Designing a nanobody against a guanylate cyclase domain-containing protein

This site posed a problem of mixed chemistry: a binder had to cover small, greasy side chains on a mostly helical surface while also satisfying the glutamates and glutamine beside them. The target was a guanylate cyclase domain-containing protein from the Terrabacteria group, possibly just one domain of it.

Target sequence: MQTELPTGTVTFLFTDVEESTRLLAELGTAEYAEALQGHRVVIRAALATHGGSEVDTQGDAFFCAFASARAAVACAETVQSSLAAGPIRVRIGIHTGEALVVDHHYVGID

Starting nanobody: QVQLQESGGGLVQPGGSLRLSCAASGTDVRLLALGWYRQAPGKERELVASIYTEEEINYAESVEGRFTISRDNVKNTLYLQMNSLKPEDTAMYYCRDFVHGSWGQGTQVTVSS

Predicted complex (target, then binder):
Amino acid sequence: MQTELPTGTVTFLFTDVEESTRLLAELGTAEYAEALQGHRVVIRAALATHGGSEVDTQGDAFFCAFASARAAVACAETVQSSLAAGPIRVRIGIHTGEALVVDHHYVGID
Amino acid sequence: QVQLQESGGGLVQPGGSLRLSCAASGTDVRLLALGWYRQAPGKERELVASIYTEEEINYAESVEGRFTISRDNVKNTLYLQMNSLKPEDTAMYYCRDFVHGSWGQGTQVTVSS
């Protein structure tokens, strides 16, 4: 799942599971864990399809990078449509900026 | 939306083999996280095997080494190869899509002499 991180003008994509505390309470630990892992599969498959890089993933949040804003938007559309009929809903933020990679990490980005 | 249809169950002798299939429709199987569950009479439904990626596969202890989960991305189908079957493997087997919470209708596996 590792892809070279883009540099220069980069478009970032962030995801976060909506209402995760309520979903955990509604579904229970086992069913929530299955759904959460399923949503990670969706996001990673969408990244592969659209040429995105997984920069970091913490719990129910993804931080991803694309060389193109168009690719990031297409990825977001794939994620949202693929998750639509299930219990997990995500918020997606997209931001374009200048970024430098040092030792496989982005430096100085907001 | 996503539909799952199991097939391949049947009656088999102890020590025999069966391959279950779960045909998915409505989405690409690569956008799904999938698993097999089983439910024996009087028992709760239990996870048998799951596949999130080709490198992220889990098995119940009771079937590890005997069962193999796999998928065919061209045929959009999940498989469960069941070898060295035992009477305790007798159950209704269900395919599950973890992304949407969908279940198939189930296919019966009966291991008996």

All structures and binding changes here came from a prediction model's assessment of each variant, and none was measured. Numbering runs sequentially along each chain, without an antibody scheme. Every swap was in the nanobody, and "the parent" means the best design up to that point.

1. L31S changed a CDR1 leucine that only grazed target V41, V42, A45 and S82. The swap was predicted to weaken binding greatly, and the parent stayed. No reliable pose emerged. Serine is short and polar, so it probably gave up useful cover over a nonpolar patch.

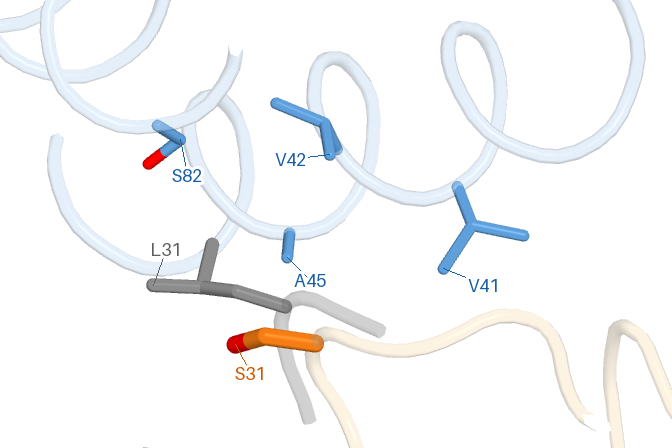
L31S near target V41, V42, A45 and S82, with the old side chain gray, the new one orange and target residues blue. In every panel, a dashed line is a polar contact in that particular model; the text follows the consensus of the predictions, so the two can differ.

2. H100Y replaced a CDR3 histidine that hydrogen-bonded to the backbone of target S82 and lay against A85 and G86. Judged against the parent, the modelled hold was far looser, and the swap was dropped. The model could not settle on a placement. The longer tyrosine may have fitted poorly so close to the target's backbone.

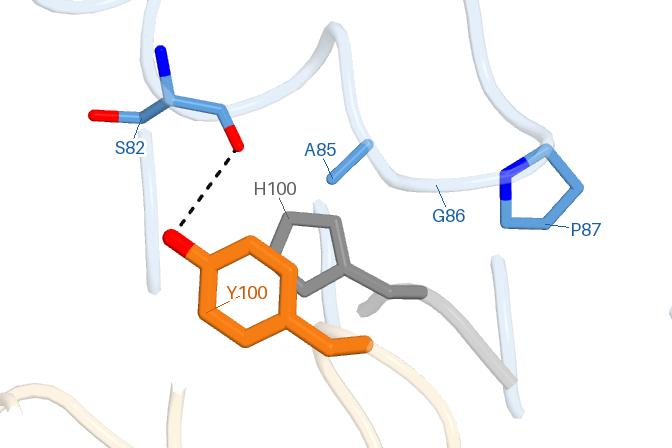
H100Y beside target S82, A85, G86 and P87.

3. R30K and F98E came together. In CDR1, R30 had brushed target V41 and A45, while F98 in CDR3 had rested on target E34. The predicted interface was plausibly much less stable, so neither was kept. There was no trustworthy pose to inspect. A new carboxylate beside target E34 could have been repelled, but the pairing left the blame uncertain.

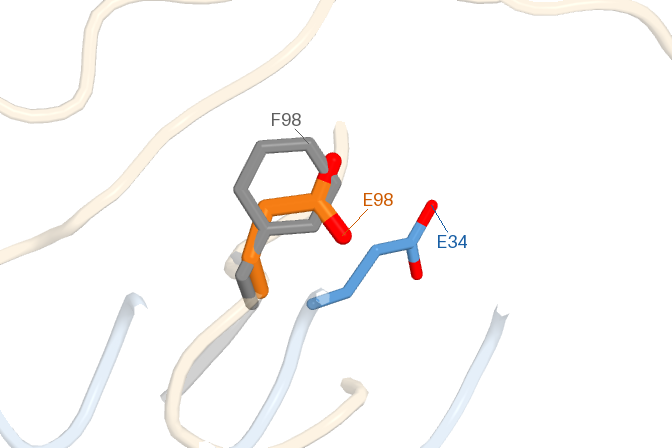
F98E near target E34, with the variant laid onto the parent's pose.

4. L32K altered a CDR1 leucine in marginal contact with target V41. Predicted binding fell sharply, and the parent stood. The complex could not be modelled with confidence. So light a contact hardly explained the loss, though the leucine may have supported the loop's shape in a way lysine could not.

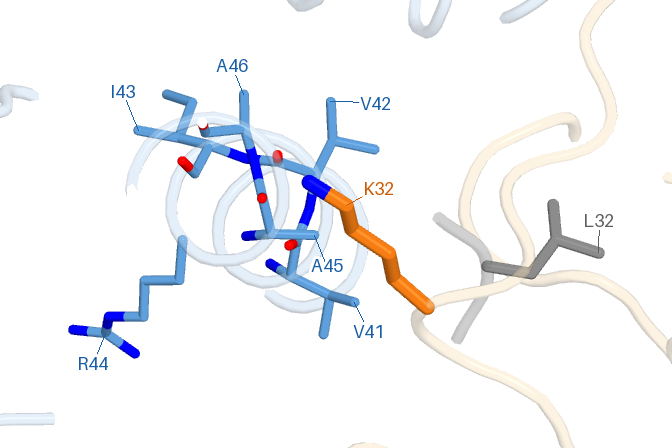
L32K near target V41, V42 and A45, with the variant laid onto the parent's pose.

5. Y52H changed the CDR2 tyrosine lying across target Q37 and V41. This candidate's computed grip was far looser than the parent's, and it was set aside. No dependable pose resulted. The smaller, more polar ring was probably a poorer cover for the valine.

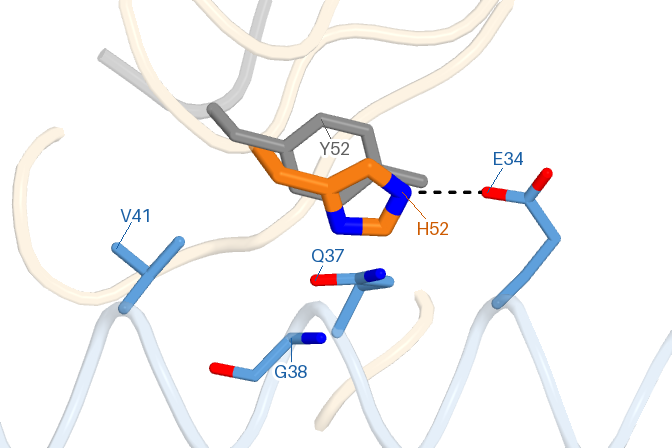
Y52H among target E34, Q37, G38 and V41.

6. L31M and A33G were both in CDR1, where L31 had skimmed target V41, V42, A45 and S82, and A33 had sat against V41. The modelled interface was plausibly more stable, and this became the parent. M31 packed against target V42 and A45, G33 made no consistent contact, and the binder's Y52 gained contact with target G38. Flexible, nonpolar methionine may have reached the patch better, or losing the alanine methyl may have let the surfaces close. Neither swap was tested alone.

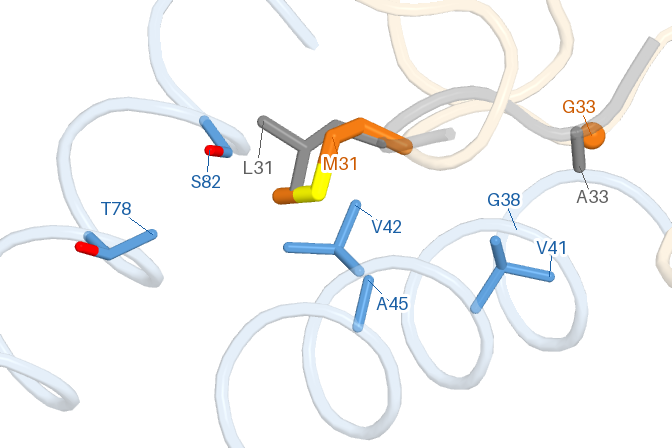
L31M and A33G, with target G38, V41, V42, A45, T78 and S82.

7. F98S removed the CDR3 ring resting on target E34. It weakened predicted binding and was not adopted. S98 still touched E34, and the binder's R96 now packed there too. However, R96 lost its salt bridge to target E31, and the binder's Y52 left target G38. In this parent, the ring may have helped position its neighbours.

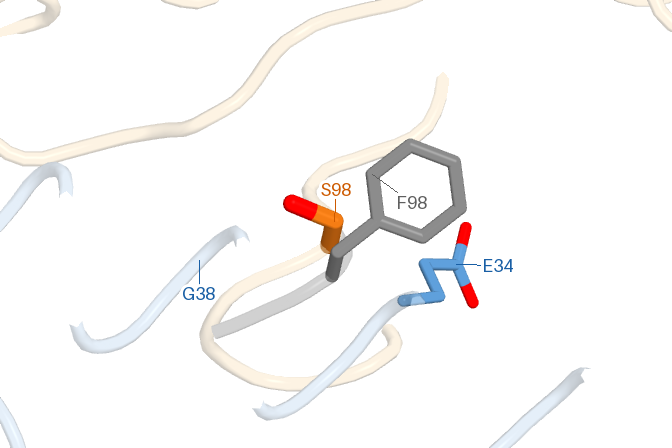
F98S beside target E34 and G38.

8. R30I and E56D changed two residues with only glancing contacts, R30 with target V41 and A45, and E56 in CDR2 with target Q37 and R44. The predicted hold was neither firmer nor looser to any clear degree, so the parent remained. I30 stayed peripheral, and D56 hydrogen-bonded to target Q37. Unless the effects cancelled, neither the arginine's charge nor the acid's length seemed to matter much.

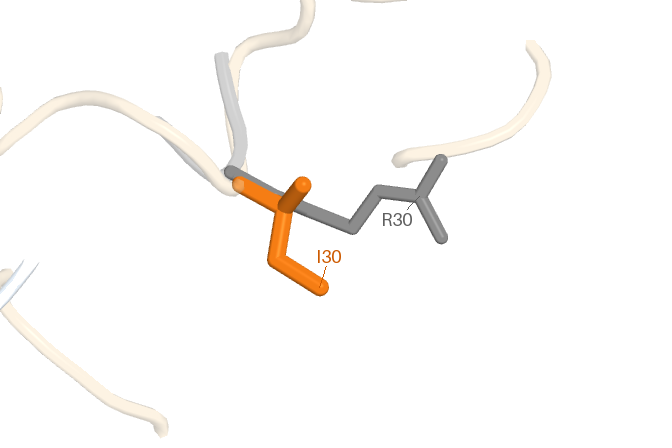
Close-up of R30I, with no target residue near enough to be drawn.

9. G101L added a side chain at a CDR3 position that had made no lasting target contact. The computed interface was plausibly more stable, and the candidate became the parent. L101 nestled against target L27, E31 and P87. It probably helped by burying nonpolar surface on the leucine, the proline and the glutamate's carbon stem, which glycine could not reach.

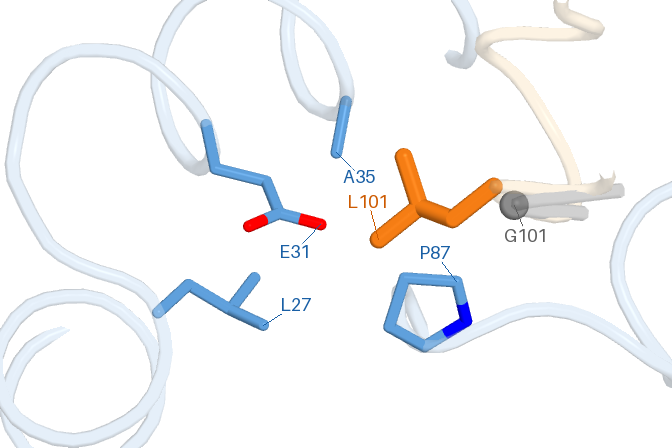
G101L with target L27, E31, A35 and P87.

10. L101Y replaced that leucine and its packing against target L27, E31 and P87. Binding was predicted to weaken severely, so leucine stayed. The model found no convincing pose. A long, rigid ring with a polar tip may have been too much for the space.

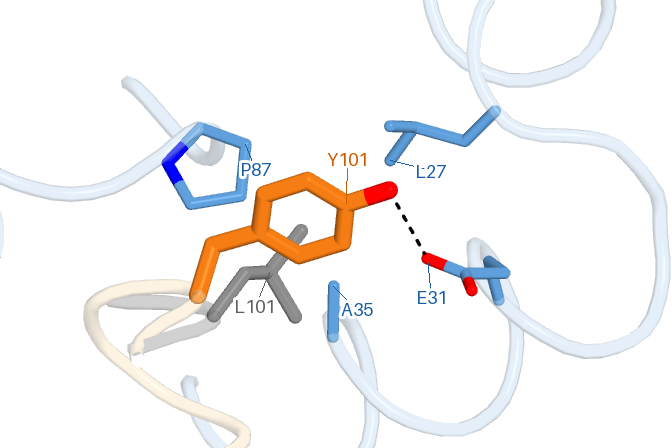
L101Y with target L27, E31, A35 and P87.

11. F98S again removed the ring on target E34, now in a parent carrying L101. The modelled hold was firmer, and this became the parent. S98 both touched and hydrogen-bonded to E34, and the binder's L101 gained contact with it, while the binder's framework Y37 lost its hydrogen bond to that glutamate. The same swap had been unfavourable in candidate 7, so its value depended on L101. Perhaps once leucine anchored the loop, a small hydrogen-bond donor served better than a ring.

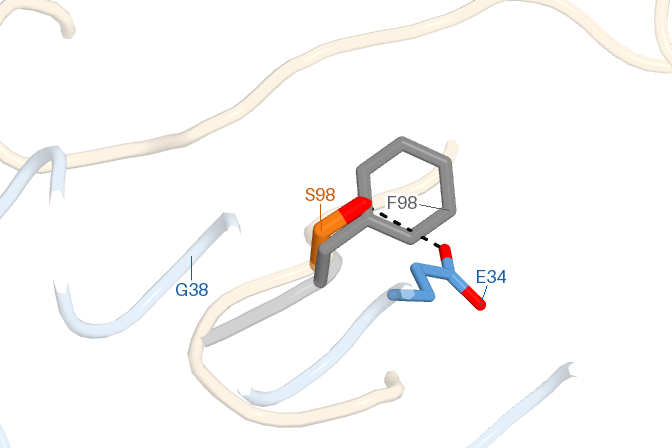
F98S in the L101 background, beside target E34 and G38.

12. L32M and L101F were combined. L32 had just reached target V41, and L101 had packed against target L27, E34, A35 and P87. The predicted interface was plausibly less stable, and both were discarded. M32 remained marginal, and F101 traded target E34 for E31. The binder's Y37 regained its bond to E34, but its R96 lost the E31 salt bridge, S98 lost its E34 hydrogen bond, and H100 left target G86. The ring may have displaced CDR3, although M32 could have contributed.

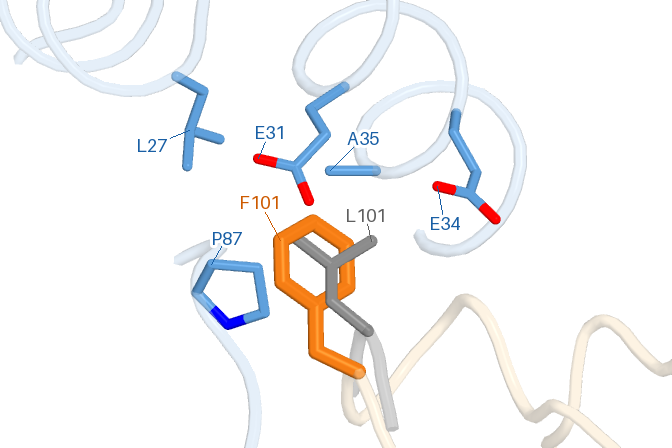
L101F with target L27, E31, E34, A35 and P87.

13. Y52F and S98R changed the tyrosine over target Q37 and V41 and the serine bonded to target E34. Together they weakened predicted binding, and the parent was retained. F52 kept the tyrosine's contacts, while R98 touched E34 without forming a salt bridge. The binder's Y37 bonded to and packed against E34, but its E56 lost a hydrogen bond to Q37, and its H100 lost target S82 and G86. Arginine's bulk may have shifted the loop, though the missing tyrosine hydroxyl could also have mattered.

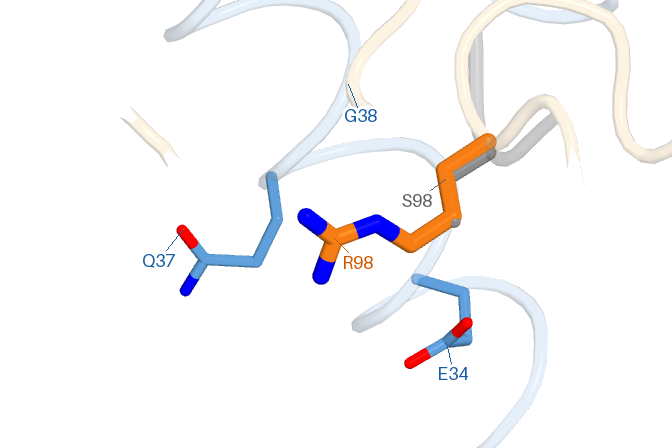
S98R near target E34, Q37 and G38.

14. H100Y and L101F altered adjacent CDR3 residues. H100 had engaged target S82, A85 and G86, and L101 had covered target L27, E34, A35 and P87. The computed hold was much looser than the parent's, so neither carried forward. Y100 kept the S82 backbone bond and A85 contact but lost G86, while F101 kept leucine's contacts and added target E31. These small differences did not explain so large a drop, though H100Y had also fared badly alone.

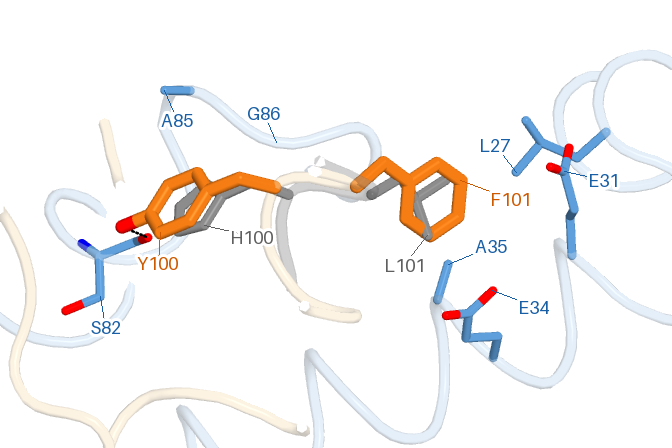
H100Y and L101F with target L27, E31, E34, A35, S82, A85 and G86.

15. G33F and L101H replaced a glycine that scarcely met target V41 and the leucine on target L27, E34, A35 and P87. The modelled interface was plausibly far less stable, and the parent was kept. F33 packed against target Q37, G38 and V41, but H101 retained only P87. The binder's Y37 regained its bond to E34, its E56 lost the Q37 bond, and its H100 left target G86. Either F33 wedging the surfaces apart or poorer nonpolar packing by H101 could have been responsible.

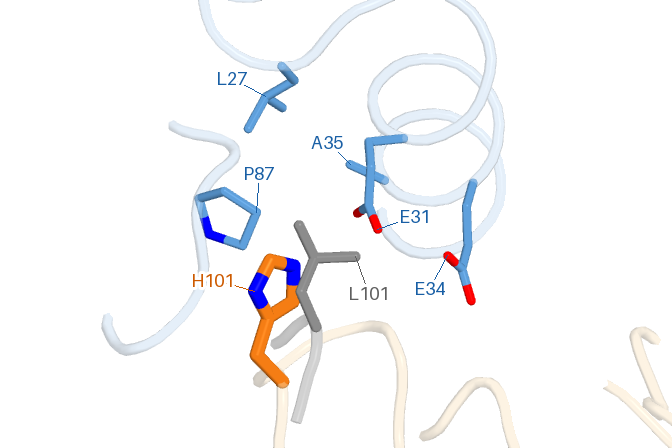
L101H with target L27, E31, E34, A35 and P87.

16. L101Y was tried with S98 in place, removing the leucine from target L27, E34, A35 and P87. It greatly weakened predicted binding and was rejected. Once more there was no credible pose, suggesting that tyrosine fitted poorly with either phenylalanine or serine at binder position 98.

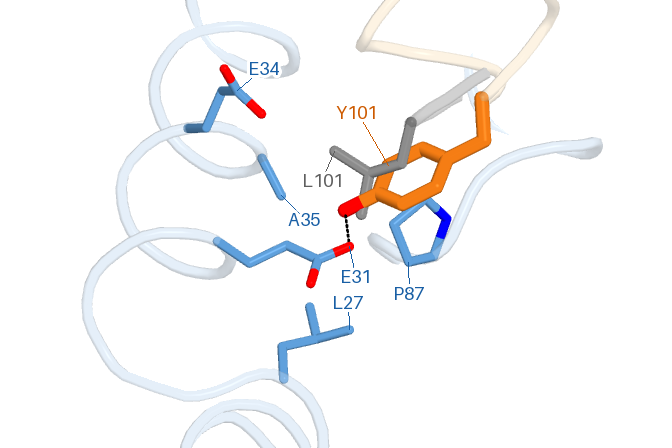
L101Y in the S98 background, with target L27, E31, E34, A35 and P87.

The best design overall was candidate 11, carrying L31M, A33G, F98S and G101L. Its interface was modelled with confidence, and its predicted binding was far better than the starting nanobody's.

Final sequence: QVQLQESGGGLVQPGGSLRLSCAASGTDVRMLGLGWYRQAPGKERELVASIYTEEEINYAESVEGRFTISRDNVKNTLYLQMNSLKPEDTAMYYCRDSVHLSWGQGTQVTVSS

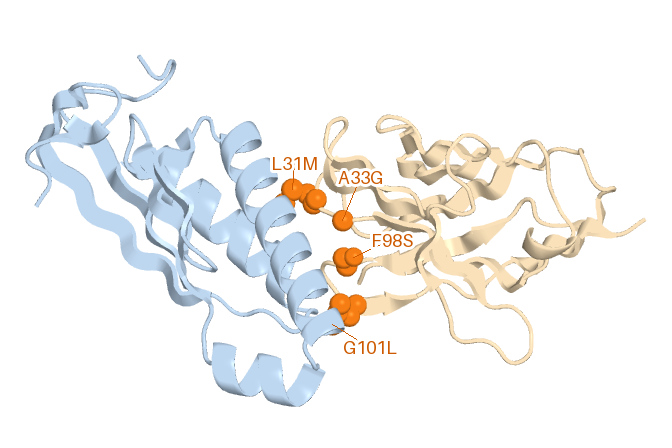
The whole final complex, with the target pale blue, the binder pale orange and side chains that differ from the start as orange spheres.

For this target, the predictions favoured nonpolar cover along the helix: binder M31, introduced with G33, on target V42 and A45, binder V99 on target G38 and V42, and binder Y52 on target Q37 and V41. They favoured leucine at binder position 101, against target L27, E34, A35 and P87. The polar side was carried by binder R96 bridging target E31 and E34, binder H100 bonding to the target's S82 backbone, and an acid at binder position 56 meeting target Q37. A small donor, S98, was preferred beside target E34, but only with L101 present.

The clearest swaps to avoid, by these predictions, were L31S, L32K, Y52H, H100Y and L101Y. Phenylalanine or histidine at binder position 101, phenylalanine at 33 and charged residues at 98 also appeared only in poorer candidates, but always alongside another swap, so the case against them was less certain.